A binder for the Escherichia negative regulator GrlR must, at this site, lay its helices across β-strands where nonpolar side chains sit among charged ones. Covering the former without stranding the latter away from water is the chemical problem. All structures here are modelled, and every effect on binding is a prediction, not a measurement.

The target sequence is: MIMKDGIYSLIFISSEDSCGEGVLVKNGNLITGGDIAFVYQGILSEEDDIILHVHRYNHEIPSVLNIDQDYQLVIPKKVLSNNSNAAVHCHVRGNEKLFVDVYAKFIEPLII

The starting 64-residue minibinder is: DEEEVEELLEEVQEAIEELKKTGDKKKAKKALRKVIEFLINHDDDVPDEFEDEIDELQEILMSN

Modelled complex:
Amino acid sequence: MIMKDGIYSLIFISSEDSCGEGVLVKNGNLITGGDIAFVYQGILSEEDDIILHVHRYNHEIPSVLNIDQDYQLVIPKKVLSNNSNAAVHCHVRGNEKLFVDVYAKFIEPLII
Amino acid sequence: DEEEVEELLEEVQEAIEELKKTGDKKKAKKALRKVIEFLINHDDDVPDEFEDEIDELQEILMSN
Repeated sequence: MIMKDGIYSLIFISSEDSCGEGVLVKNGNLITGGDIAFVYQGILSEEDDIILHVHRYNHEIPSVLNIDQDYQLVIPKKVLSNNSNAAVHCHVRGNEKLFVDVYAKFIEPLII
Repeated sequence: DEEEVEELLEEVQEAIEELKKTGDKKKAKKALRKVIEFLINHDDDVPDEFEDEIDELQEILMSN
């Protein structure tokens, strides 16, 4: 169990030098979240890299990766944090030159 | 590696100061990237100073 269930704040910077912030919720194997332009969903796996599905719901806000379409981020399966906070390098599936470096800070546990 | 941590903290403070003076975000973005990359590569003990610095960078970058 690497990350504890809860609500996390996100700060991130992309390969395009764009910064953003968002929120992520971990509930068991489910990770879900969003920011002012995107929603993210994924299922944690101990055996494979994690695929985070990223869907753009607000087309008026530029993407930090400058991508018009939905995409998938690959999160390394070996996220080694037994603490509340984590830093991770995520790349676009199929294109390692497009990436987002993310810092996730634990805010609070789930109450429901 | 105390020396690397000290250098990054100084770079962050210089970048925050420049952003406040000039409005130019370039150094602050570079500093944020370096801090996150450091944490990715040293993913055990996160110094408390880095959390405070990340919070400050986030506030100044997202408010401008």

The binder faces GrlR with helices 2 and 3. Each candidate is built on, and compared with, the best design so far, called the reference. Residues discussed between positions 29 and 62 belong to the binder, and all others to the target.

The first candidate is R33T+I40V+D43V. On helix 2, R33 touches target I13, hydrogen-bonds to the S14 backbone and pairs with D17, while I40 covers A87, V88, H89 and D101. Loop residue D43 meets L80. The variant is predicted to bind far worse than the reference. V40 keeps its partners and V43 only grazes A87, while T33 retains just I13, suggesting that arginine's polar bonds are missed.

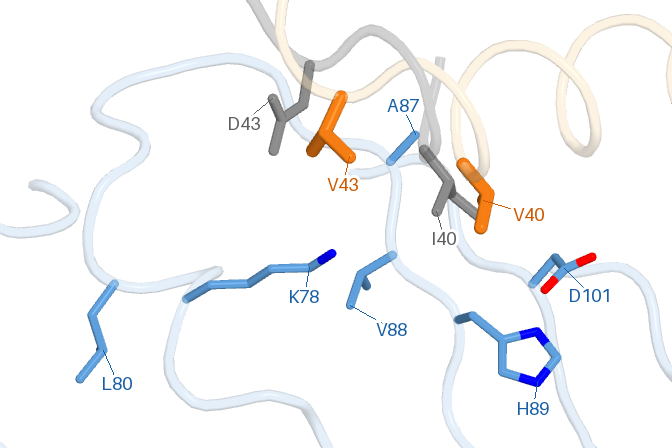
I40V+D43V near target L80, A87, V88 and H89, with old side chains gray, new ones orange and target residues blue. These views use one predicted model apiece and draw its polar contacts as dashes; the text goes by what most predictions agree on, which may be fewer bonds.

D48E+Q58N alters helix 3, where D48 has no steady partner and Q58 touches target I11 and hydrogen-bonds to E21. Under these mutations, computed affinity moves downward. E48 stays free and N58 keeps both partners, so the contacts leave the decline unexplained.

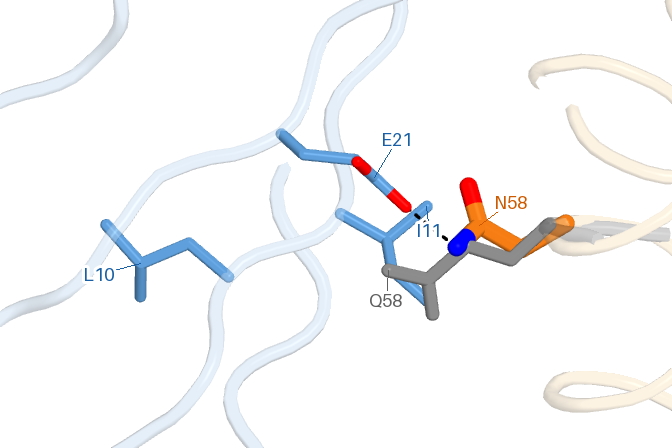
Q58N beside target L10, I11 and E21.

L32F+E37R replaces a helix 2 leucine resting on target I11 and a glutamate near the like-charged D101. The expected effect on affinity is detrimental. F32 adds I13 and R37 forms a salt bridge with D101, apparent gains that do not account for the result.

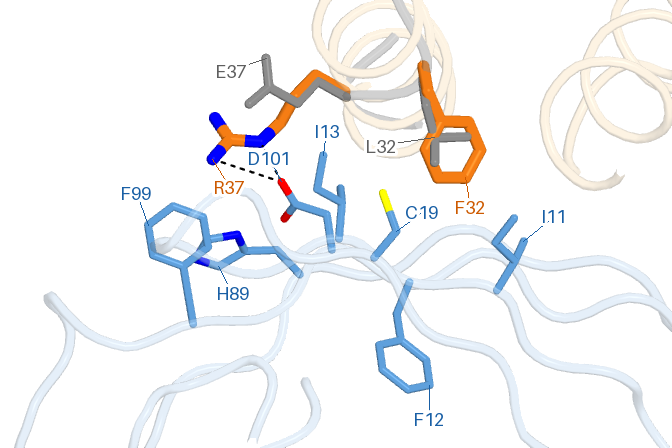
L32F+E37R with target I11, I13 and D101.

I54Q+Q58M changes helix 3 where I54 meets target Y103 and Q58 meets I11 and E21. The pair is expected to weaken the complex. Q54 adds I11 and M58 adds G20, but the E21 hydrogen bond disappears, as do contacts from binder L32 to I11 and I36 to Y103. These losses may outweigh a new salt bridge from binder E51 to K105.

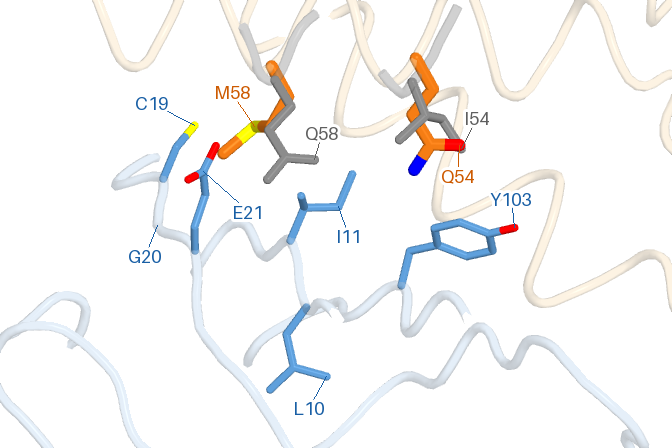
I54Q+Q58M with target I11, G20, E21 and Y103.

D44K+L61S involves two helix 3 residues: D44 has no lasting contact, and L61 only brushes target C19. This variant is modelled as a much weaker binder than the reference. K44 grazes target N82 and S61 has no steady partner. Little changes at the interface, so the cost may lie in the binder's own packing.

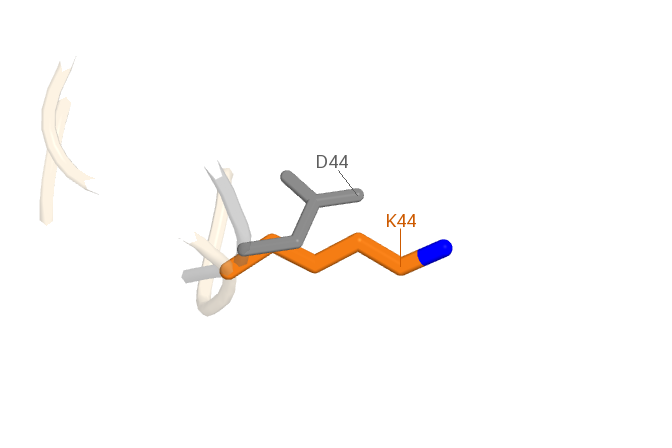
D44K, with no target residue close enough to draw.

L32K+E37D returns to the helix 2 positions beside target I11 and D101. If the binder takes on both, engagement will likely be severely impaired. The model finds no reliable placement for it. Lysine plausibly buries a charge against I11, while aspartate retains the negative charge near D101.

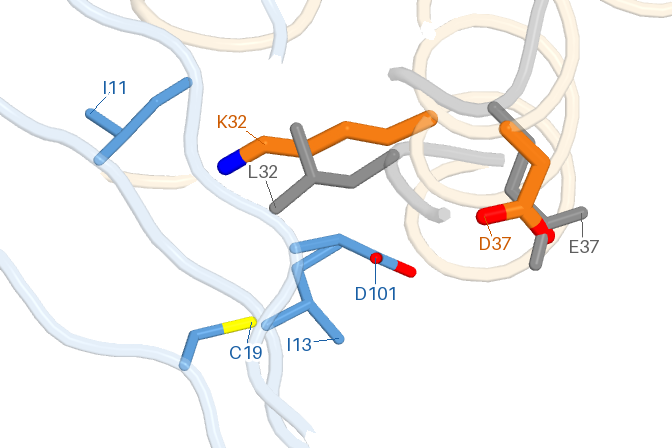
L32K+E37D with target I11, I13 and D101.

In I36L+H42N, the helix 2 isoleucine lies against target D101 and Y103, and the loop histidine has no stable partner. The variant is predicted to bind about as well as the reference, which is retained. L36 keeps both contacts, as suits a swap between isomers, and N42 stays free, although binder L39 loses Y103.

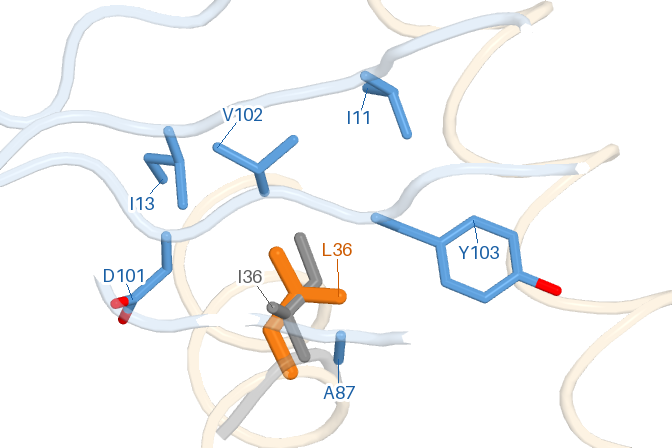
I36L beside target D101 and Y103.

R33I+D43L+I54W replaces the arginine that holds target I13, S14 and D17, together with the residues touching L80 and Y103. Predicted affinity moves sharply downward. No dependable bound arrangement emerges. Isoleucine cannot make arginine's polar bonds and tryptophan may crowd the interface, but their effects cannot be separated.

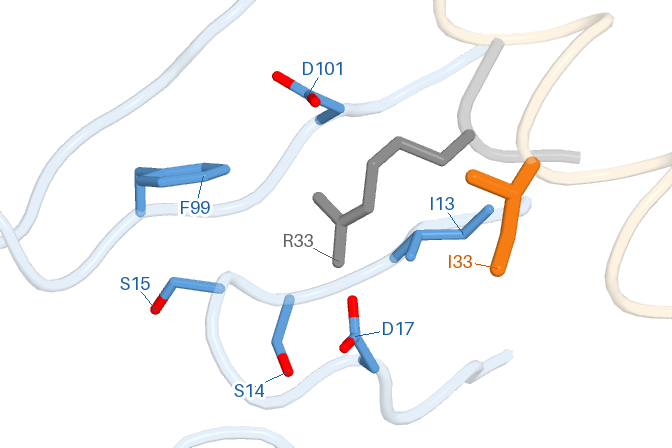
R33I near target I13, S14 and D17.

R33I+E51N+L61I combines the same arginine replacement with changes to helix 3, where E51 hydrogen-bonds to target N85 and L61 skims C19. The computed effect on affinity is strongly detrimental. N51 bonds to N85 and Y103, I61 is unengaged, and I33 keeps only I13. Binder L32 and I36 also lose I11 and D101, respectively. Every replacement of R33 accompanies a large decline, which implicates its polar bonds without isolating them.

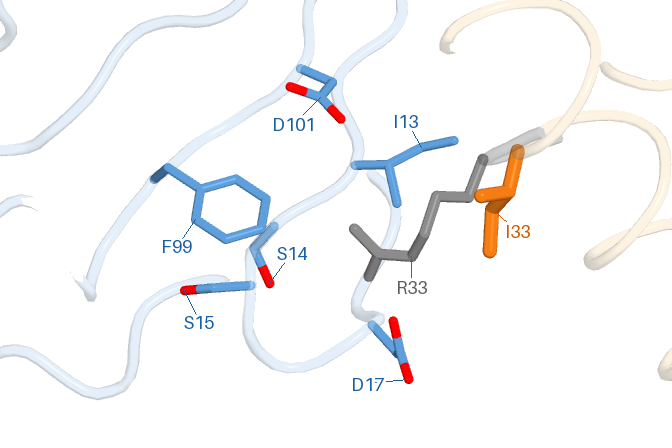
R33I with target I13, S14, S15 and D17.

I36L+P47A+D48E revisits the contact with target D101 and Y103 and changes two unengaged residues early in helix 3. The combination is expected to strengthen the complex, and it becomes the reference. L36 keeps its partners, A47 lightly meets N85 and Y103, and E48 remains free. Since I36L earlier appeared in a neutral candidate and D48E in a poorer one, removing proline may be what helps, perhaps by regularizing the helix.

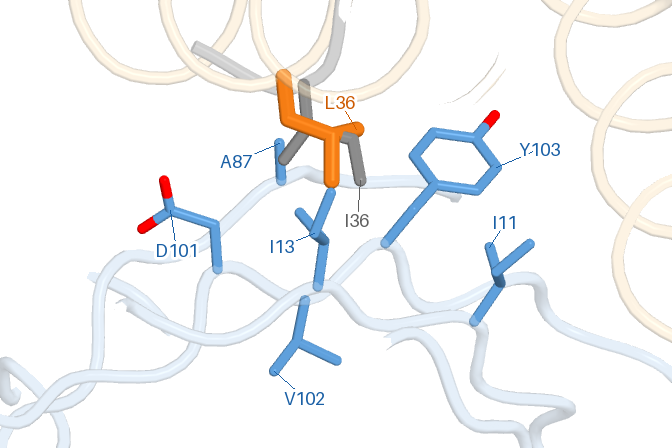
I36L among target A87, D101 and Y103.

I40W+E51L changes the isoleucine over target A87, V88, H89 and D101 and the glutamate bonded to N85. With these mutations, engagement will likely be greatly impaired. W40 reaches P76 but leaves H89 and D101, and L51 only grazes N85 and Y103. A poorly fitting ring and a lost hydrogen bond could both contribute.

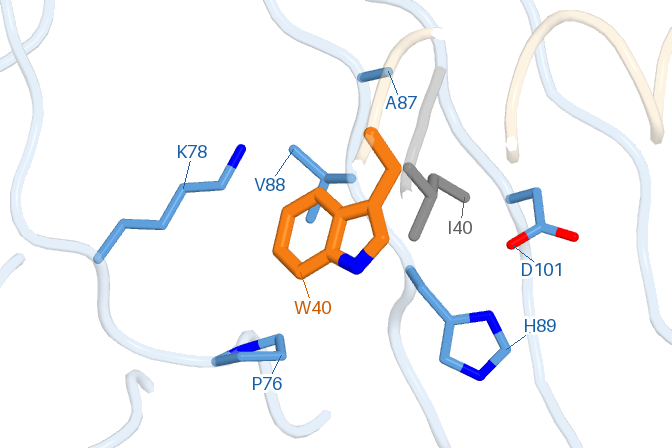
I40W with target P76, A87, V88 and H89.

D45K+Q58N reverses an unengaged charge on helix 3 and shortens the glutamine that meets target I11 and E21. The variant is predicted to be a better binder, and both mutations join the reference. K45 brushes N83, and N58 keeps I11 and the E21 hydrogen bond. Binder A47 and E48 now rest on N85, and A47 gains a backbone hydrogen bond to Y103. Closer seating of this end of the helix may explain the gain, particularly as Q58N earlier accompanied a loss.

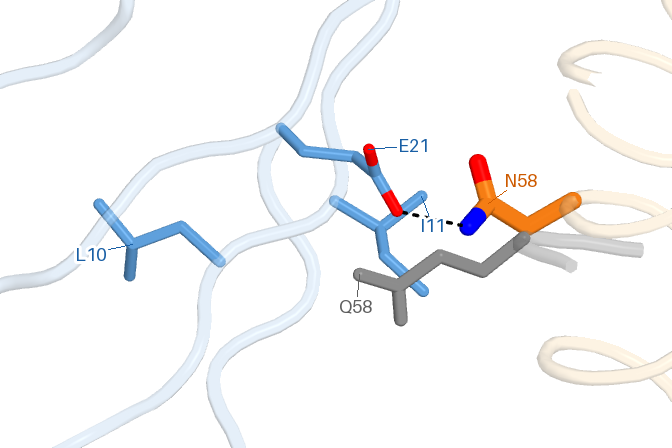
Q58N near target L10, I11 and E21.

F38Y+L39I+D44N spans both helices. F38 has no steady partner, L39 touches target A87 and Y103, and D44 now hydrogen-bonds to S81. Under this change, modelled affinity moves downward. Y38 stays free, I39 loses Y103, and N44 trades S81 for contact with A86 and a bond to the A87 backbone. Either lost contact might matter.

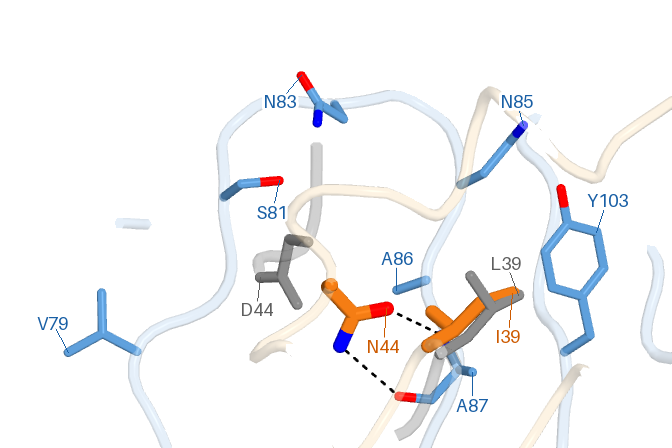
L39I+D44N with target S81, A86, A87 and Y103.

L39I+E59A pairs the same change over target A87 and Y103 with one at an unengaged helix 3 glutamate. Essentially no effect on affinity is expected, and the reference stands. I39 keeps both partners here and A59 has none, suggesting that isoleucine is tolerated when this packing survives.

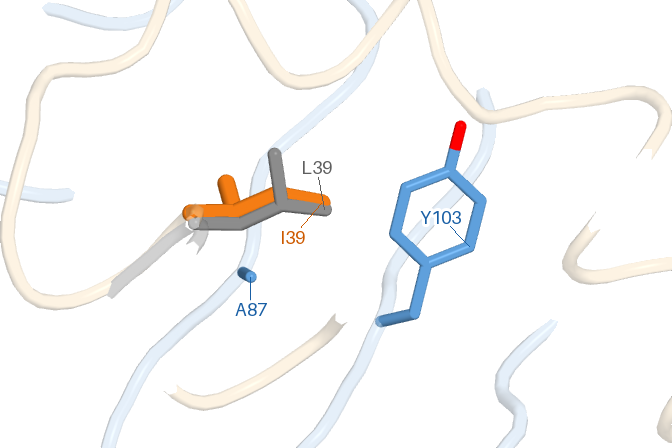
L39I beside target A87 and Y103.

A47H+E48Y+I54F places three rings on helix 3, where A47 meets target N85, A86 and Y103, E48 touches N85, and I54 touches Y103. The variant is computed to bind far more weakly than the reference. H47 lies against A86, A87 and Y103 without the backbone bond, Y48 scarcely reaches N85, and F54 adds I11. Binder E51 also loses a salt bridge to K105, and K29 and L39 each lose packing, so the added bulk may unseat the helices.

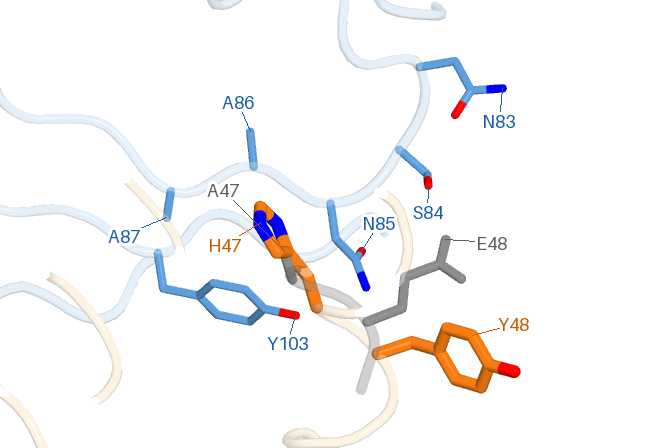
A47H+E48Y with target N85, A86, A87 and Y103.

N58K+M62K alters the end of helix 3, where N58 engages target I11 and E21, and M62 covers C19, G20 and E21. If the binder takes on both lysines, its engagement will likely be much impaired. K58 forms a salt bridge with E21, but K62 hardly reaches that residue, and binder A47 loses its bond to Y103. The ion pair apparently cannot repay the lost methionine packing.

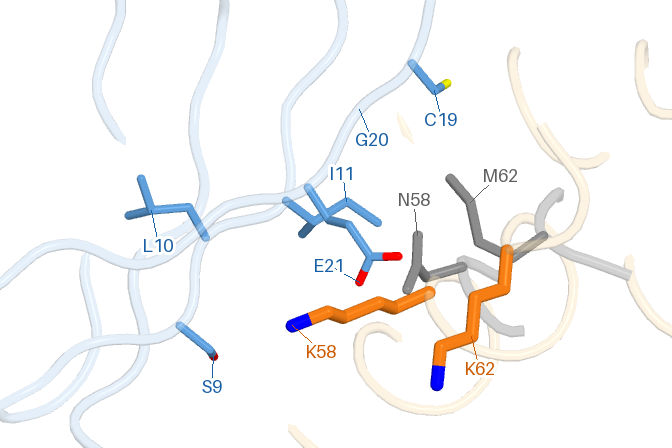
N58K+M62K with target I11, C19, G20 and E21.

In I54V+D55F, also on helix 3, I54 rests on target Y103 and D55 pairs with K105. The variant is predicted to bind worse than the reference. V54 touches I11 and Y103, F55 lies against S9, I11 and K105, and binder N58 loses its packing against E21. The new nonpolar contacts seem a poor exchange for the salt bridge.

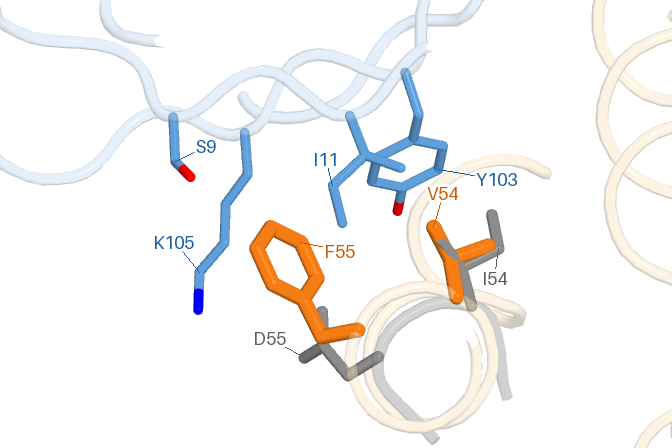
I54V+D55F with target S9, I11, Y103 and K105.

L36K+L39F+E51P replaces two helix 2 leucines that together cover target A87, D101 and Y103, plus the glutamate bonded to N85 and K105. Predicted affinity falls steeply. The binder can no longer be placed with confidence. A buried lysine, an oversized ring and a proline within helix 3 are all possible causes.

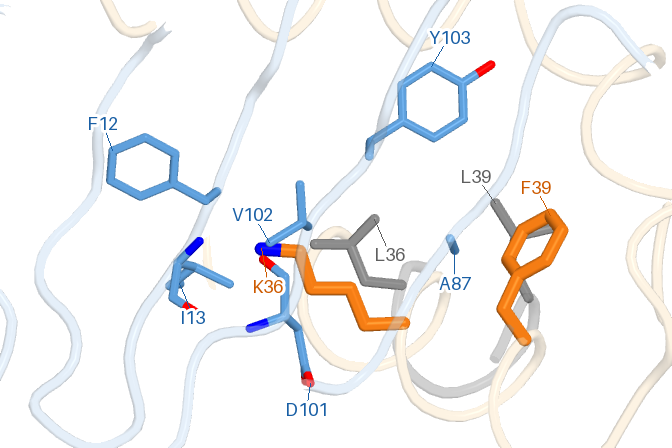
L36K+L39F, laid onto the reference pose, with target A87, D101 and Y103.

The best design carries I36L+D45K+P47A+D48E+Q58N. Its interface is modelled with confidence, and it is predicted to bind far better than the start.

Its sequence is: DEEEVEELLEEVQEAIEELKKTGDKKKAKKALRKVLEFLINHDDKVAEEFEDEIDELNEILMSN

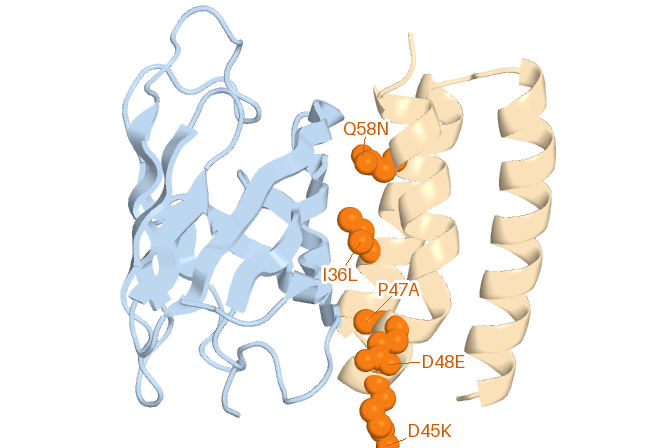
The final complex, with the target pale blue, the binder pale orange and side chains that differ from the start as orange spheres.

The predictions favor a nonpolar centre of moderate bulk: leucine at binder position 36, leucine or isoleucine at 39, and isoleucine at 40 and 54, covering target A87, V88, H89, D101 and Y103. Methionine at 62 suits target C19 to E21, and a small alanine at 47 appears to let helix 3 approach N85 and Y103.

Around this centre, they favor matched polar groups. Binder K29 bonds to the target D17 backbone, R33 to D17 and the S14 backbone, D44 to S81, and an amide at 58 to E21, while acids at 51 and 55 pair with K105. They disfavor replacing R33, putting lysine at 32, 36 or 62 or serine at 61, and crowding the interface with aromatic rings, and an added salt bridge is no assurance of a gain. Because every candidate combines mutations, each of these preferences remains an inference.